# Comparing minibinder variants against bacterial tRNA-specific adenosine deaminase

Target, bacterial tRNA-specific adenosine deaminase: MSCINNDDFFMKEALKEAKNAAQIGEVPVGAVVVAHGKIIARSHNQVQLLKDPTAHAELLAITAANNYLGSKYLIDCTLYVTLEPCVMCGGALYWSQLKRIVFGASDLKRGYRTLTASILHPKTEVEPNILEQECHKLLICFFKQRRNAIL

Starting binder: QRLSRAQRYKRLRRQAVVFFLKIALEKAAKSDPALAEEIEELLAVFADGNPDPEAFQRLQRIIEKFLASQ

Co-folded model of the target and the binder:
């Protein structure tokens, strides 16, 4: 089994979380945290539910992983998230010292890569665009349905 | 002593917001004193307190302004 197949598997698990968010009317972004080949935390976007514009899938999943490990650092962990982390979440990812971040869909408007300076920890590895089209399609379908909900 | 899940989230959120606002402040201080003052006020709110809903609305607006200036 290759590392690429493992990334696809874990991103599909993050996509399941994204679909859960869509079912409750949240923007469909999901995340899982993996340590030593095992999912130790999962979450999805809860901005509306918690009335907190920072309650993004990645922050909630990192919080759950910190709680599971009893640690403030995630040095042996990989975060899988279905959408490119935003600028603000990039700062949180910095201090968590994740070994690796894998994301699905690019976010050209609010993604951390819109900054000219690198905001992520220099030792954090990044793998972009795993299952990109599936992650993107879920977002597009969600917003299209909301625009068409005039019936 | 172990922190609760809610305390861990608030700490992570504080770290994220403060880190971002310091970056935004450094850029604004060079070219937009009114924005820099607004960022300093918001920094204090997030660093020390339990921010209210208005603070989050202000944060969202600052994020949008910062991204538009990139």
């Amino acid at each position: 089994m290759s590392c690429i197949n493992n990334d696809d598997f874990f991103m599909k698990e993050a996509l399941k979380e994204a679909k859960n968010a869509a079912q409750i009317g949240e923007v469909p972004v999901g995340a899982v945290v993996v340590a030593h080949g095992k999912i130790i935390a999962r979450s999805h976007n809860q901005v509306q539910l918690l009335k907190d514009p920072t309650a993004h899938a990645e922050l909630l999943a990192i919080t759950a992983a910190n709680n599971y490990l009893g640690s403030k650092y995630l040095i042996d962990c990989t975060l899988y998230v279905t959408l490119e982390p935003c600028v603000m979440c990039g700062g949180a990812l910095y201090w968590s010292q994740l070994k690796r971040i894998v994301f699905g869909a690019s976010d050209l408007k609010r993604g951390y890569r819109t900054l000219t300076a690198s905001i992520l920890h220099p030792k954090t590895e990044v793998e972009p665009n795993i299952l990109e089209q599936e992650c993107h399609k879920l977002l597009i379908c969600f917003f299209k349905q909301r625009r068409n909900a005039i019936l | 002593q172990r922190l609760s899940r809610a305390q861990r989230y608030k700490r992570l959120r504080r770290q994220a917001v403060v880190f971002f606002l310091k970056i935004a402040l450094e850029k604004a201080a060079k070219s937009d004193p009114a924005l820099a003052e607004e960022i300093e006020e918001l920094l204090a709110v997030f660093a020390d307190g339990n921010p209210d809903p208005e603070a989050f609305q202000r944060l969202q607006r600052i994020i949008e302004k910062f991204l538009a200036s990139q």

Every structure and binding outcome here was computed, and nothing was measured.

## 1. Arg5 to Ala

Binder Arg5, in helix 1, rested against target Ala64 and was cut back to Ala. Compared with the starting design, the predicted outcome was a wash, so the start remained the template, meaning the best design so far.

Ala5 only grazed target Thr63, and the binder lost packing elsewhere against target Asn66 and Thr63. The long Arg side chain had probably contributed little.

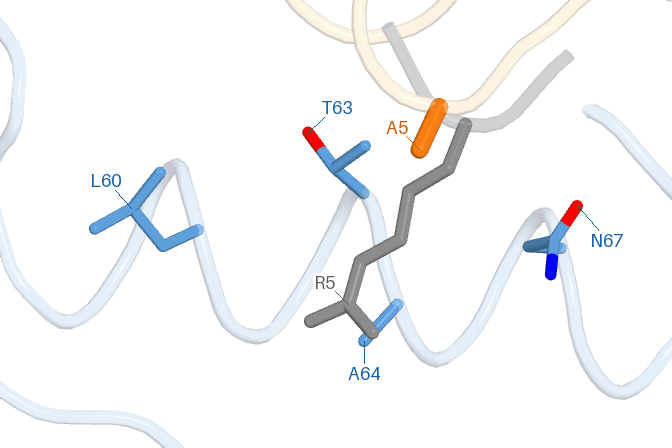
Arg5 to Ala, with the old side chain in gray, the new one in orange, and target Leu60, Thr63, Ala64 and Asn67 in blue. In every panel, a dashed line is a polar contact in that particular model; only those that persist from model to model count as bonds in the text.

## 2. Ala16 to Asn

Binder Ala16, further along helix 1, sat against target Ala92. Predicted binding by the Asn mutant trailed that of the template.

The mutant could not be placed reliably on the target. A larger, polar amide likely fitted poorly in a snug, nonpolar spot, where it would shed water without finding hydrogen-bond partners.

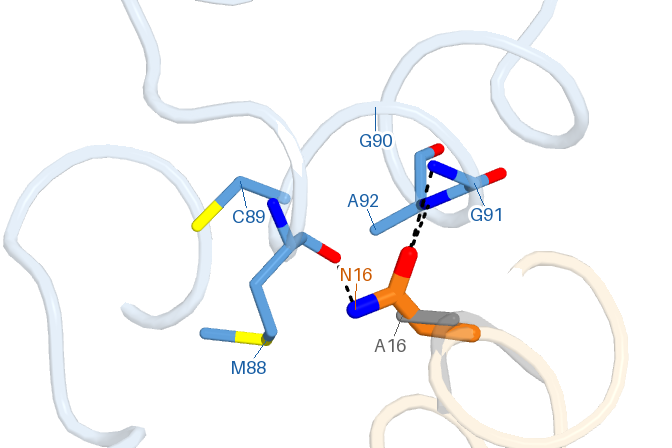
Ala16 to Asn, beside target Met88 through Ala92.

## 3. Arg2 to Lys and Gln15 to Asn

Binder Arg2, in the N-terminal loop, had no lasting target contact, while Gln15 in helix 1 lay against target Trp95. Following Arg2 to Lys and Gln15 to Asn, predicted binding was essentially unaltered, and the template stayed.

Neither new residue held a contact, and binder Arg8 slipped off target Asn66. Reaching target Trp95 from position 15 appeared dispensable.

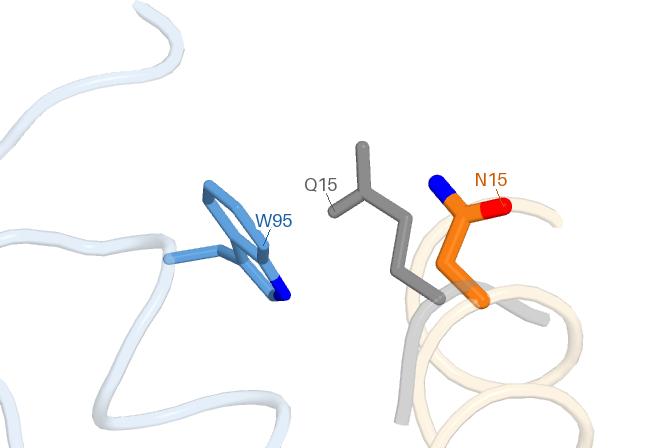
Gln15 to Asn, beside target Trp95.

## 4. Phe56 to Lys

Binder Phe56, in helix 3, covered target loop residues Pro53 and Thr54. The Lys mutant was predicted to bind about equally and was not kept.

Lys56 touched only target Pro53. Its methylene chain may have replaced enough of the ring's nonpolar surface.

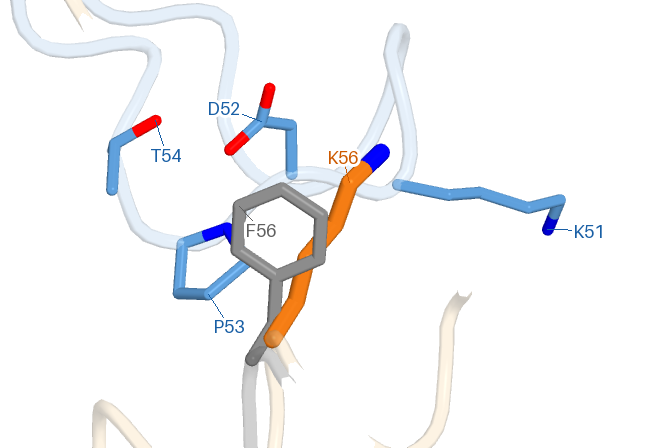
Phe56 to Lys, with target Lys51, Asp52, Pro53 and Thr54.

## 5. Arg8 to Asn

Binder Arg8, in helix 1, leaned on target Asn66 and Asn67. The computed outcome for Asn here was a gain, and this mutant became the template.

Asn8 retained the target Asn66 contact, while binder Arg11 newly hydrogen-bonded to that residue and met target Lys72. Binder Leu67 lost touch with target Val87. Removing a nearby positive charge may have helped Arg11 settle into the interface, so the benefit could have been indirect.

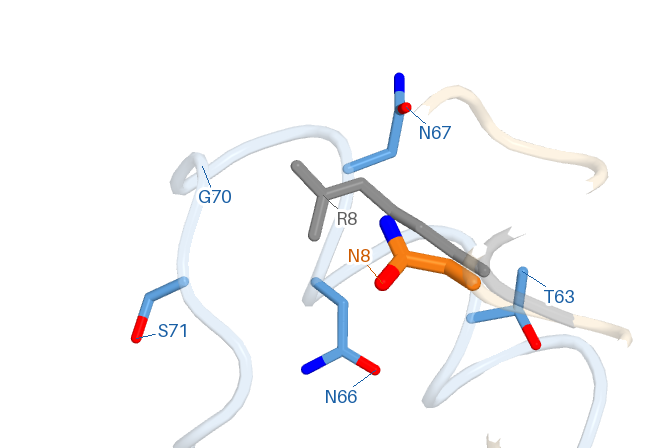
Arg8 to Asn, with target Thr63, Asn66, Asn67, Gly70 and Ser71.

## 6. Tyr9 to Leu and Arg13 to Phe

In binder helix 1, Tyr9 hydrogen-bonded to target Asp52 and Thr54 and touched target Leu59 and Leu60. Binder Arg13 formed a salt bridge with the same Asp52 and lay against Thr54. With Leu9 and Phe13, predicted binding fell far behind the template's.

No trustworthy bound arrangement emerged. Neither replacement side chain can donate a hydrogen bond, which probably left the target's carboxylate without partners. This mutant could not apportion the loss between the edits.

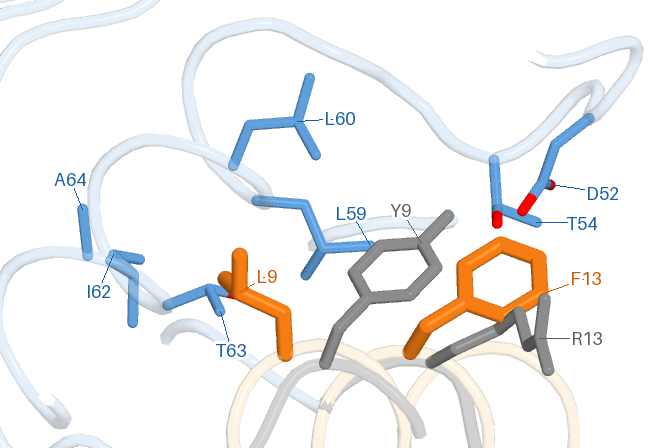
Tyr9 to Leu and Arg13 to Phe, overlaid on the template's pose, near target Asp52, Thr54, Leu59 and Leu60.

## 7. Leu3 to Tyr and Phe56 to His

Binder Leu3, in the opening loop, brushed target Asn67, and binder Phe56 rested on target Pro53. Following Leu3 to Tyr and Phe56 to His, modelled binding was sharply reduced.

The binder's placement was uncertain, so contacts offered no explanation. Either edit, or both, could have been responsible.

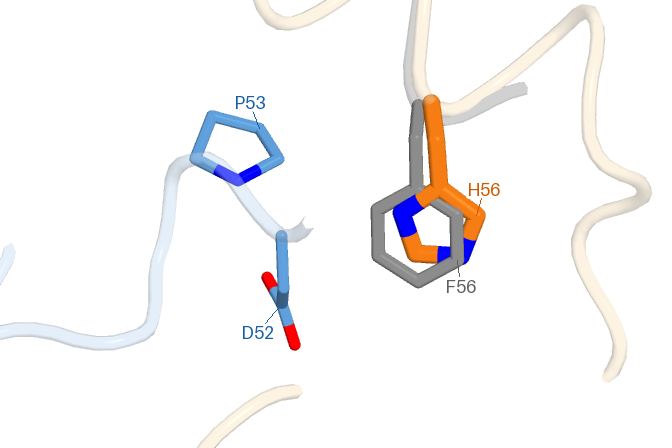
Phe56 to His, beside target Asp52 and Pro53.

## 8. Arg11 to Asp

Binder Arg11, in helix 1, hydrogen-bonded to target Asn66 and lay alongside target Lys72. The Asp mutant was expected to bind worse.

It gave no dependable pose. An acid near a lysine can look attractive, but Asp was probably too short to reproduce Arg's packing, and its carboxylate could not act as a hydrogen-bond donor.

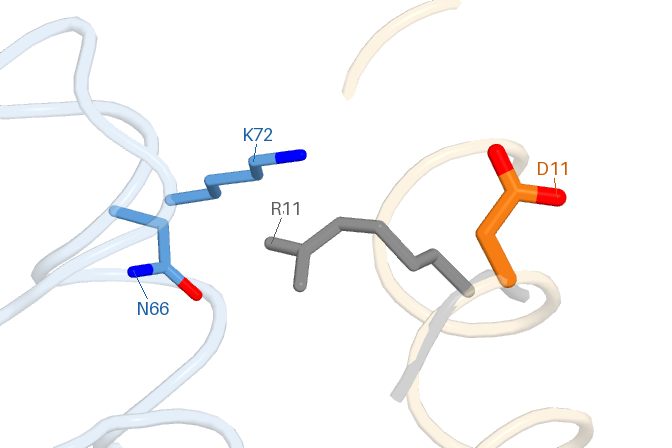
Arg11 to Asp, with target Asn66 and Lys72.

## 9. Leu59 to Ile

Binder Leu59, in helix 3, just reached target Thr54. Against the template, the predicted result for Ile was a wash, and Leu stayed.

Ile59 made no persistent contact, although binder Ile63 picked up target Met88. Moving a methyl branch at such a marginal position apparently mattered little.

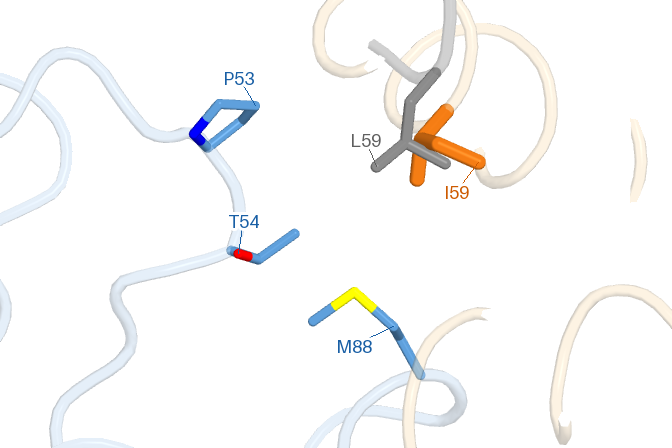
Leu59 to Ile, near target Pro53, Thr54 and Met88.

## 10. Arg13 to Tyr

Binder Arg13, which paired with target Asp52 and touched target Thr54, was now changed alone, to Tyr. Computed binding trailed the template's by a wide margin.

The complex could not be modelled with confidence. Tyr offers a hydroxyl but no positive charge, so the missing salt bridge was the likely cause, consistent with the earlier mutant carrying Phe13.

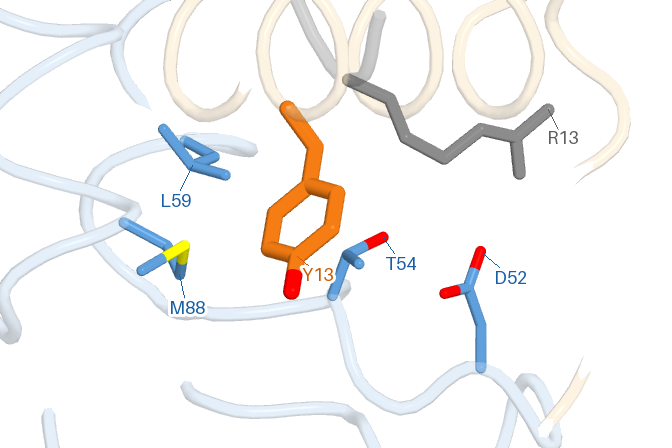
Arg13 to Tyr, with target Asp52, Thr54, Leu59 and Met88.

## 11. Phe19 to Ile and Phe66 to Tyr

Binder Phe19, in helix 1, lay over target Gly90, Gly91 and Ile119, and binder Phe66, in helix 3, met target Leu115. After Phe19 to Ile and Phe66 to Tyr, predicted binding was reduced.

Ile19 traded target Gly90 for Trp95, keeping its other partners, while Tyr66 still met target Leu115. Glycines expose a flat stretch of helix that may suit a ring better than a branched chain, but a cost from the Tyr66 hydroxyl could not be excluded.

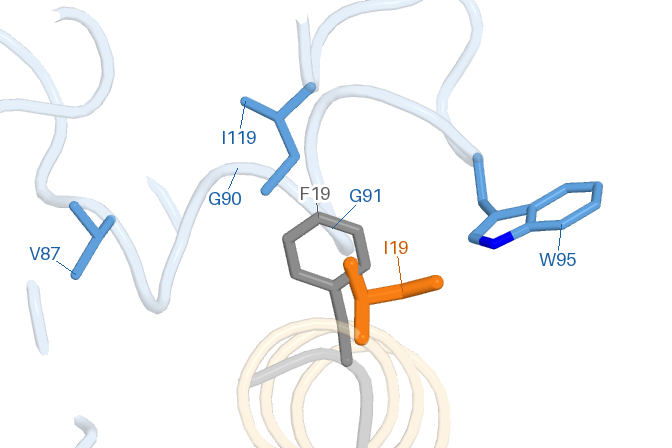
Phe19 to Ile, among target Val87, Gly90, Gly91, Trp95 and Ile119.

## 12. Arg5 to Tyr

In the current template, binder Arg5 touched target Asn67. The Tyr mutant was predicted to bind far better and became the template.

Tyr5 spread across target Thr63, Ala64 and Asn67, with a backbone hydrogen bond to the last. Binder Phe56 also gained target Asp52, and binder Ile63 gained target Met88. A broad, rigid ring likely covered this helical surface as neither flexible Arg nor small Ala could.

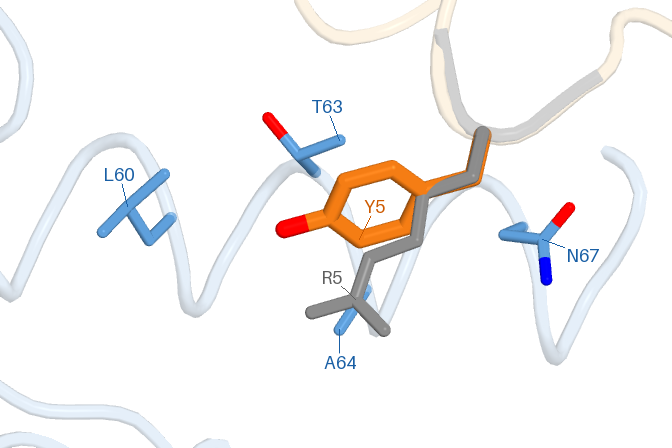
Arg5 to Tyr, with target Leu60, Thr63, Ala64 and Asn67.

## 13. Tyr5 to Ile and Phe56 to Trp

Binder Tyr5 spanned target Thr63, Ala64 and Asn67, while binder Phe56 met target Asp52 and Pro53. With Ile5 and Trp56, the modelled outcome was a large loss relative to the template.

No reliable pose was found. Losing the Tyr ring was a plausible cause, though the bulky Trp might also have crowded the target loop.

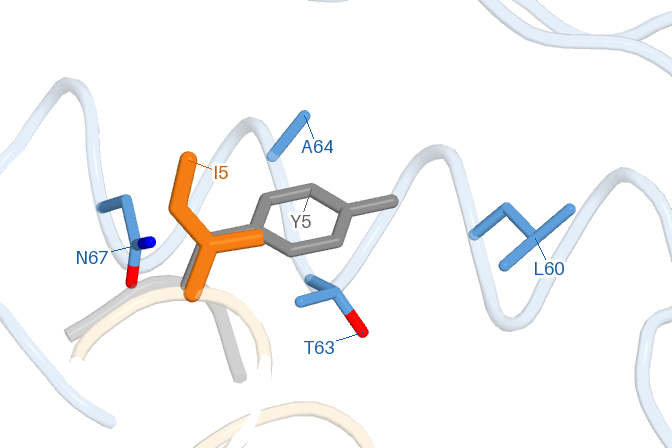
Tyr5 to Ile, near target Leu60, Thr63, Ala64 and Asn67.

## 14. Tyr5 to Thr

Binder Tyr5, on that same target patch, was next changed alone, to Thr. Predicted binding fell well short of the template's.

Thr5 merely skimmed target Thr63 and Asn67, the backbone hydrogen bond vanished, and binder Arg2 left target Gly70. New contacts from binder Phe20 and Phe66 to target Val87 and Leu115, respectively, did not compensate. A hydroxyl without the ring's reach seemed insufficient.

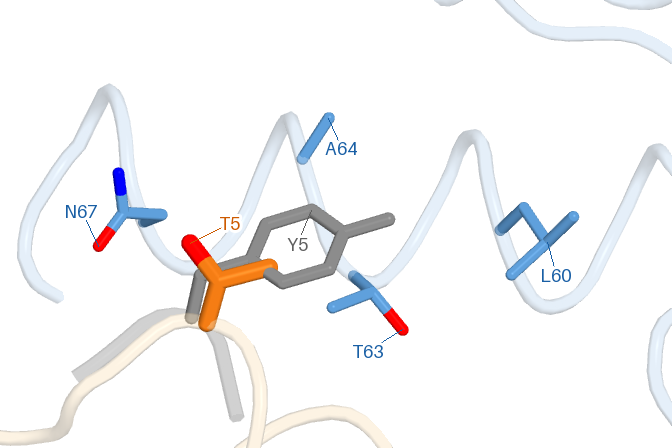
Tyr5 to Thr, beside target Leu60, Thr63, Ala64 and Asn67.

## 15. Leu67 to Tyr

Binder Leu67, near the end of helix 3, rested against target loop residue Arg110. Following the edit to Tyr, predicted binding was enhanced, and the mutant became the template.

Tyr67 kept that packing and added a hydrogen bond to the backbone of target Arg110. The gain probably came from combining a nonpolar face with a polar tip, which Leu lacks.

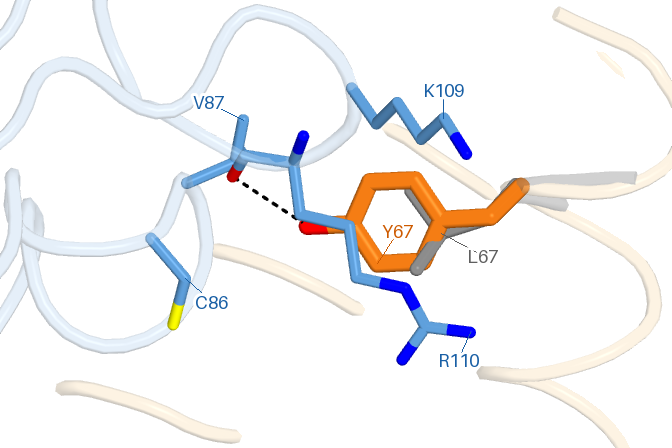
Leu67 to Tyr, with target Cys86, Val87, Lys109 and Arg110.

## 16. Phe56 to Leu and Ile63 to Met

In binder helix 3, Phe56 touched target Asp52 and Pro53, and Ile63 bridged target Pro53 and Met88. The mutant with Leu56 and Met63 was expected to bind better, and both edits entered the template.

Both positions kept their partners. Binder Tyr67 gained packing against target Val87, and its hydrogen bond moved from the target backbone at Arg110 to that at Met88. The new side chains may have let helix 3 seat more comfortably, but neither edit could be credited alone.

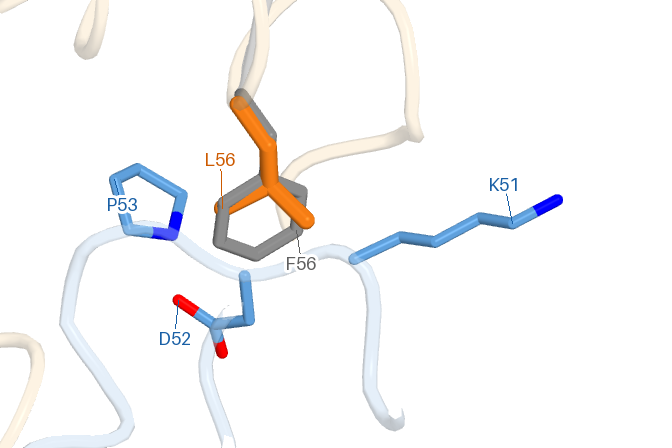
Phe56 to Leu, beside target Lys51, Asp52 and Pro53.

## 17. Phe20 to Leu

Binder Phe20, in helix 1, pressed against target Met88. The computed outcome for Leu was a wash, leaving the template unchanged.

Leu20 reached both target Val87 and Met88, while binder Ile23 lost target Leu115. This patch seemed to accept hydrophobic bulk with or without a ring.

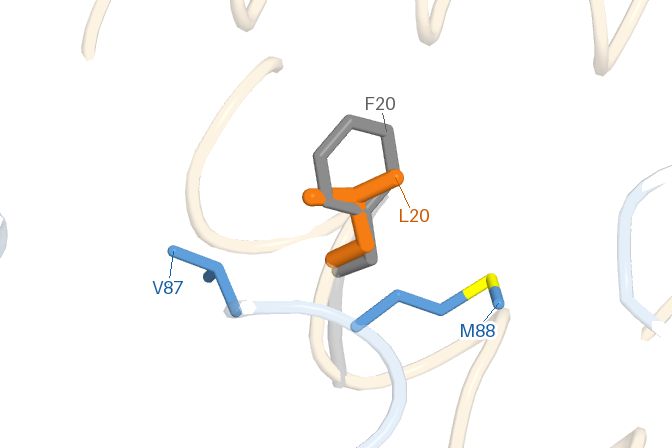
Phe20 to Leu, with target Val87 and Met88.

## 18. Tyr9 to Asn

Binder Tyr9 hydrogen-bonded to target Asp52 and Thr54 and lay against target Leu60 and Thr63. Predicted binding by the Asn mutant lagged far behind the template's.

Asn9 lost both hydrogen bonds and only brushed target Thr63, and binder Leu12 came away from target Ala92. Though polar, Asn was probably too short to link the target's helix and loop as Tyr had.

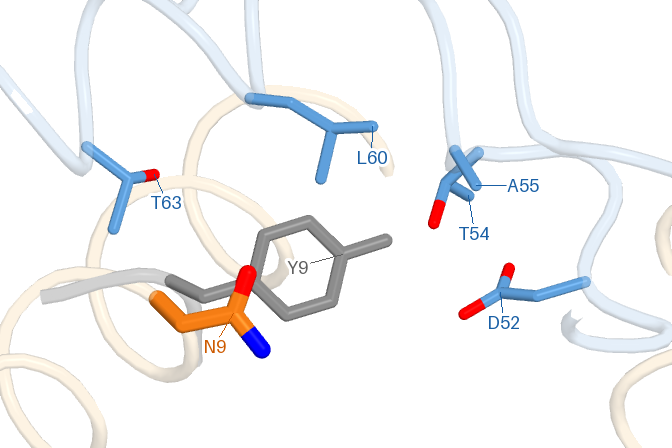
Tyr9 to Asn, with target Asp52, Thr54, Ala55, Leu60 and Thr63.

## 19. Asn8 to Tyr

Binder Asn8 touched target Asn66. Following the edit to Tyr, modelled binding was about unaltered, and Asn stayed.

Tyr8 contacted target Asn66, Asn67, Gly70, Ser71 and Lys72, and hydrogen-bonded to the Ser71 backbone. However, binder Tyr5 and Arg11 lost their hydrogen bonds, and Arg11 came close to the like charge of target Lys72. These costs plausibly cancelled the wider footprint. Tolerance of Tyr also suggested that size alone had not been Arg8's drawback.

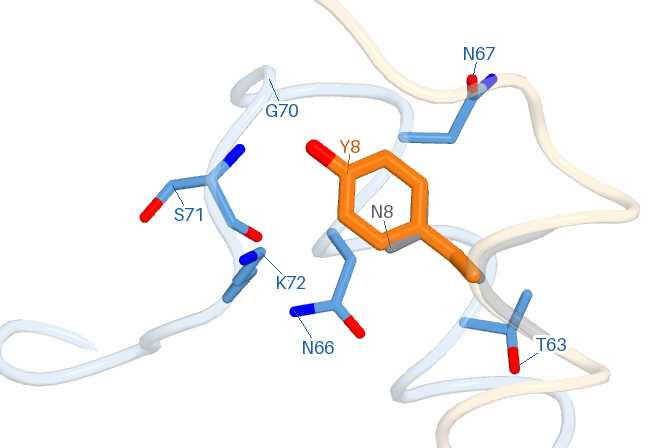
Asn8 to Tyr, among target Asn66, Asn67, Gly70, Ser71 and Lys72.

## What this target wants from a binder

The best design was mutant 16, carrying Arg5 to Tyr, Arg8 to Asn, Phe56 to Leu, Ile63 to Met and Leu67 to Tyr. It had a confidently modelled interface and was predicted to bind far better than the start.

Final binder: QRLSYAQNYKRLRRQAVVFFLKIALEKAAKSDPALAEEIEELLAVFADGNPDPEALQRLQRIMEKFYASQ

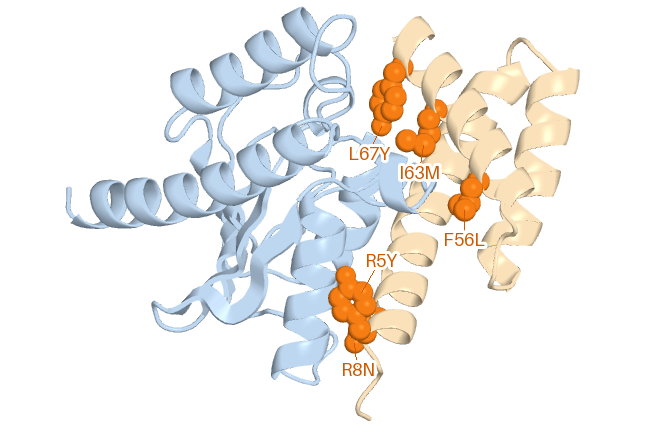
The final complex, with the target in pale blue, the binder in pale orange, and side chains that differ from the start as orange spheres.

The predictions favored an interface anchored by binder helix 1: Tyr5 across target Thr63, Ala64 and Asn67, Tyr9 hydrogen-bonding to target Asp52 and Thr54, and positively charged Arg13 pairing with that same Asp52. They also preferred a neutral residue at binder position 8, a long hydrogen-bond donor at 11, small Ala at 16 and, less certainly, Phe at 19.

Around target Pro53, Val87 and Met88, they favored nonpolar packing from binder Phe20 or Leu20 and the Leu56 and Met63 pair, with Tyr67 reaching the target backbone.

They argued against replacing binder Tyr5 or Tyr9 with short side chains, removing the charge at 13, or placing Asp at 11 or Asn at 16. Extra contacts brought no predicted benefit where they came at the expense of neighboring hydrogen bonds.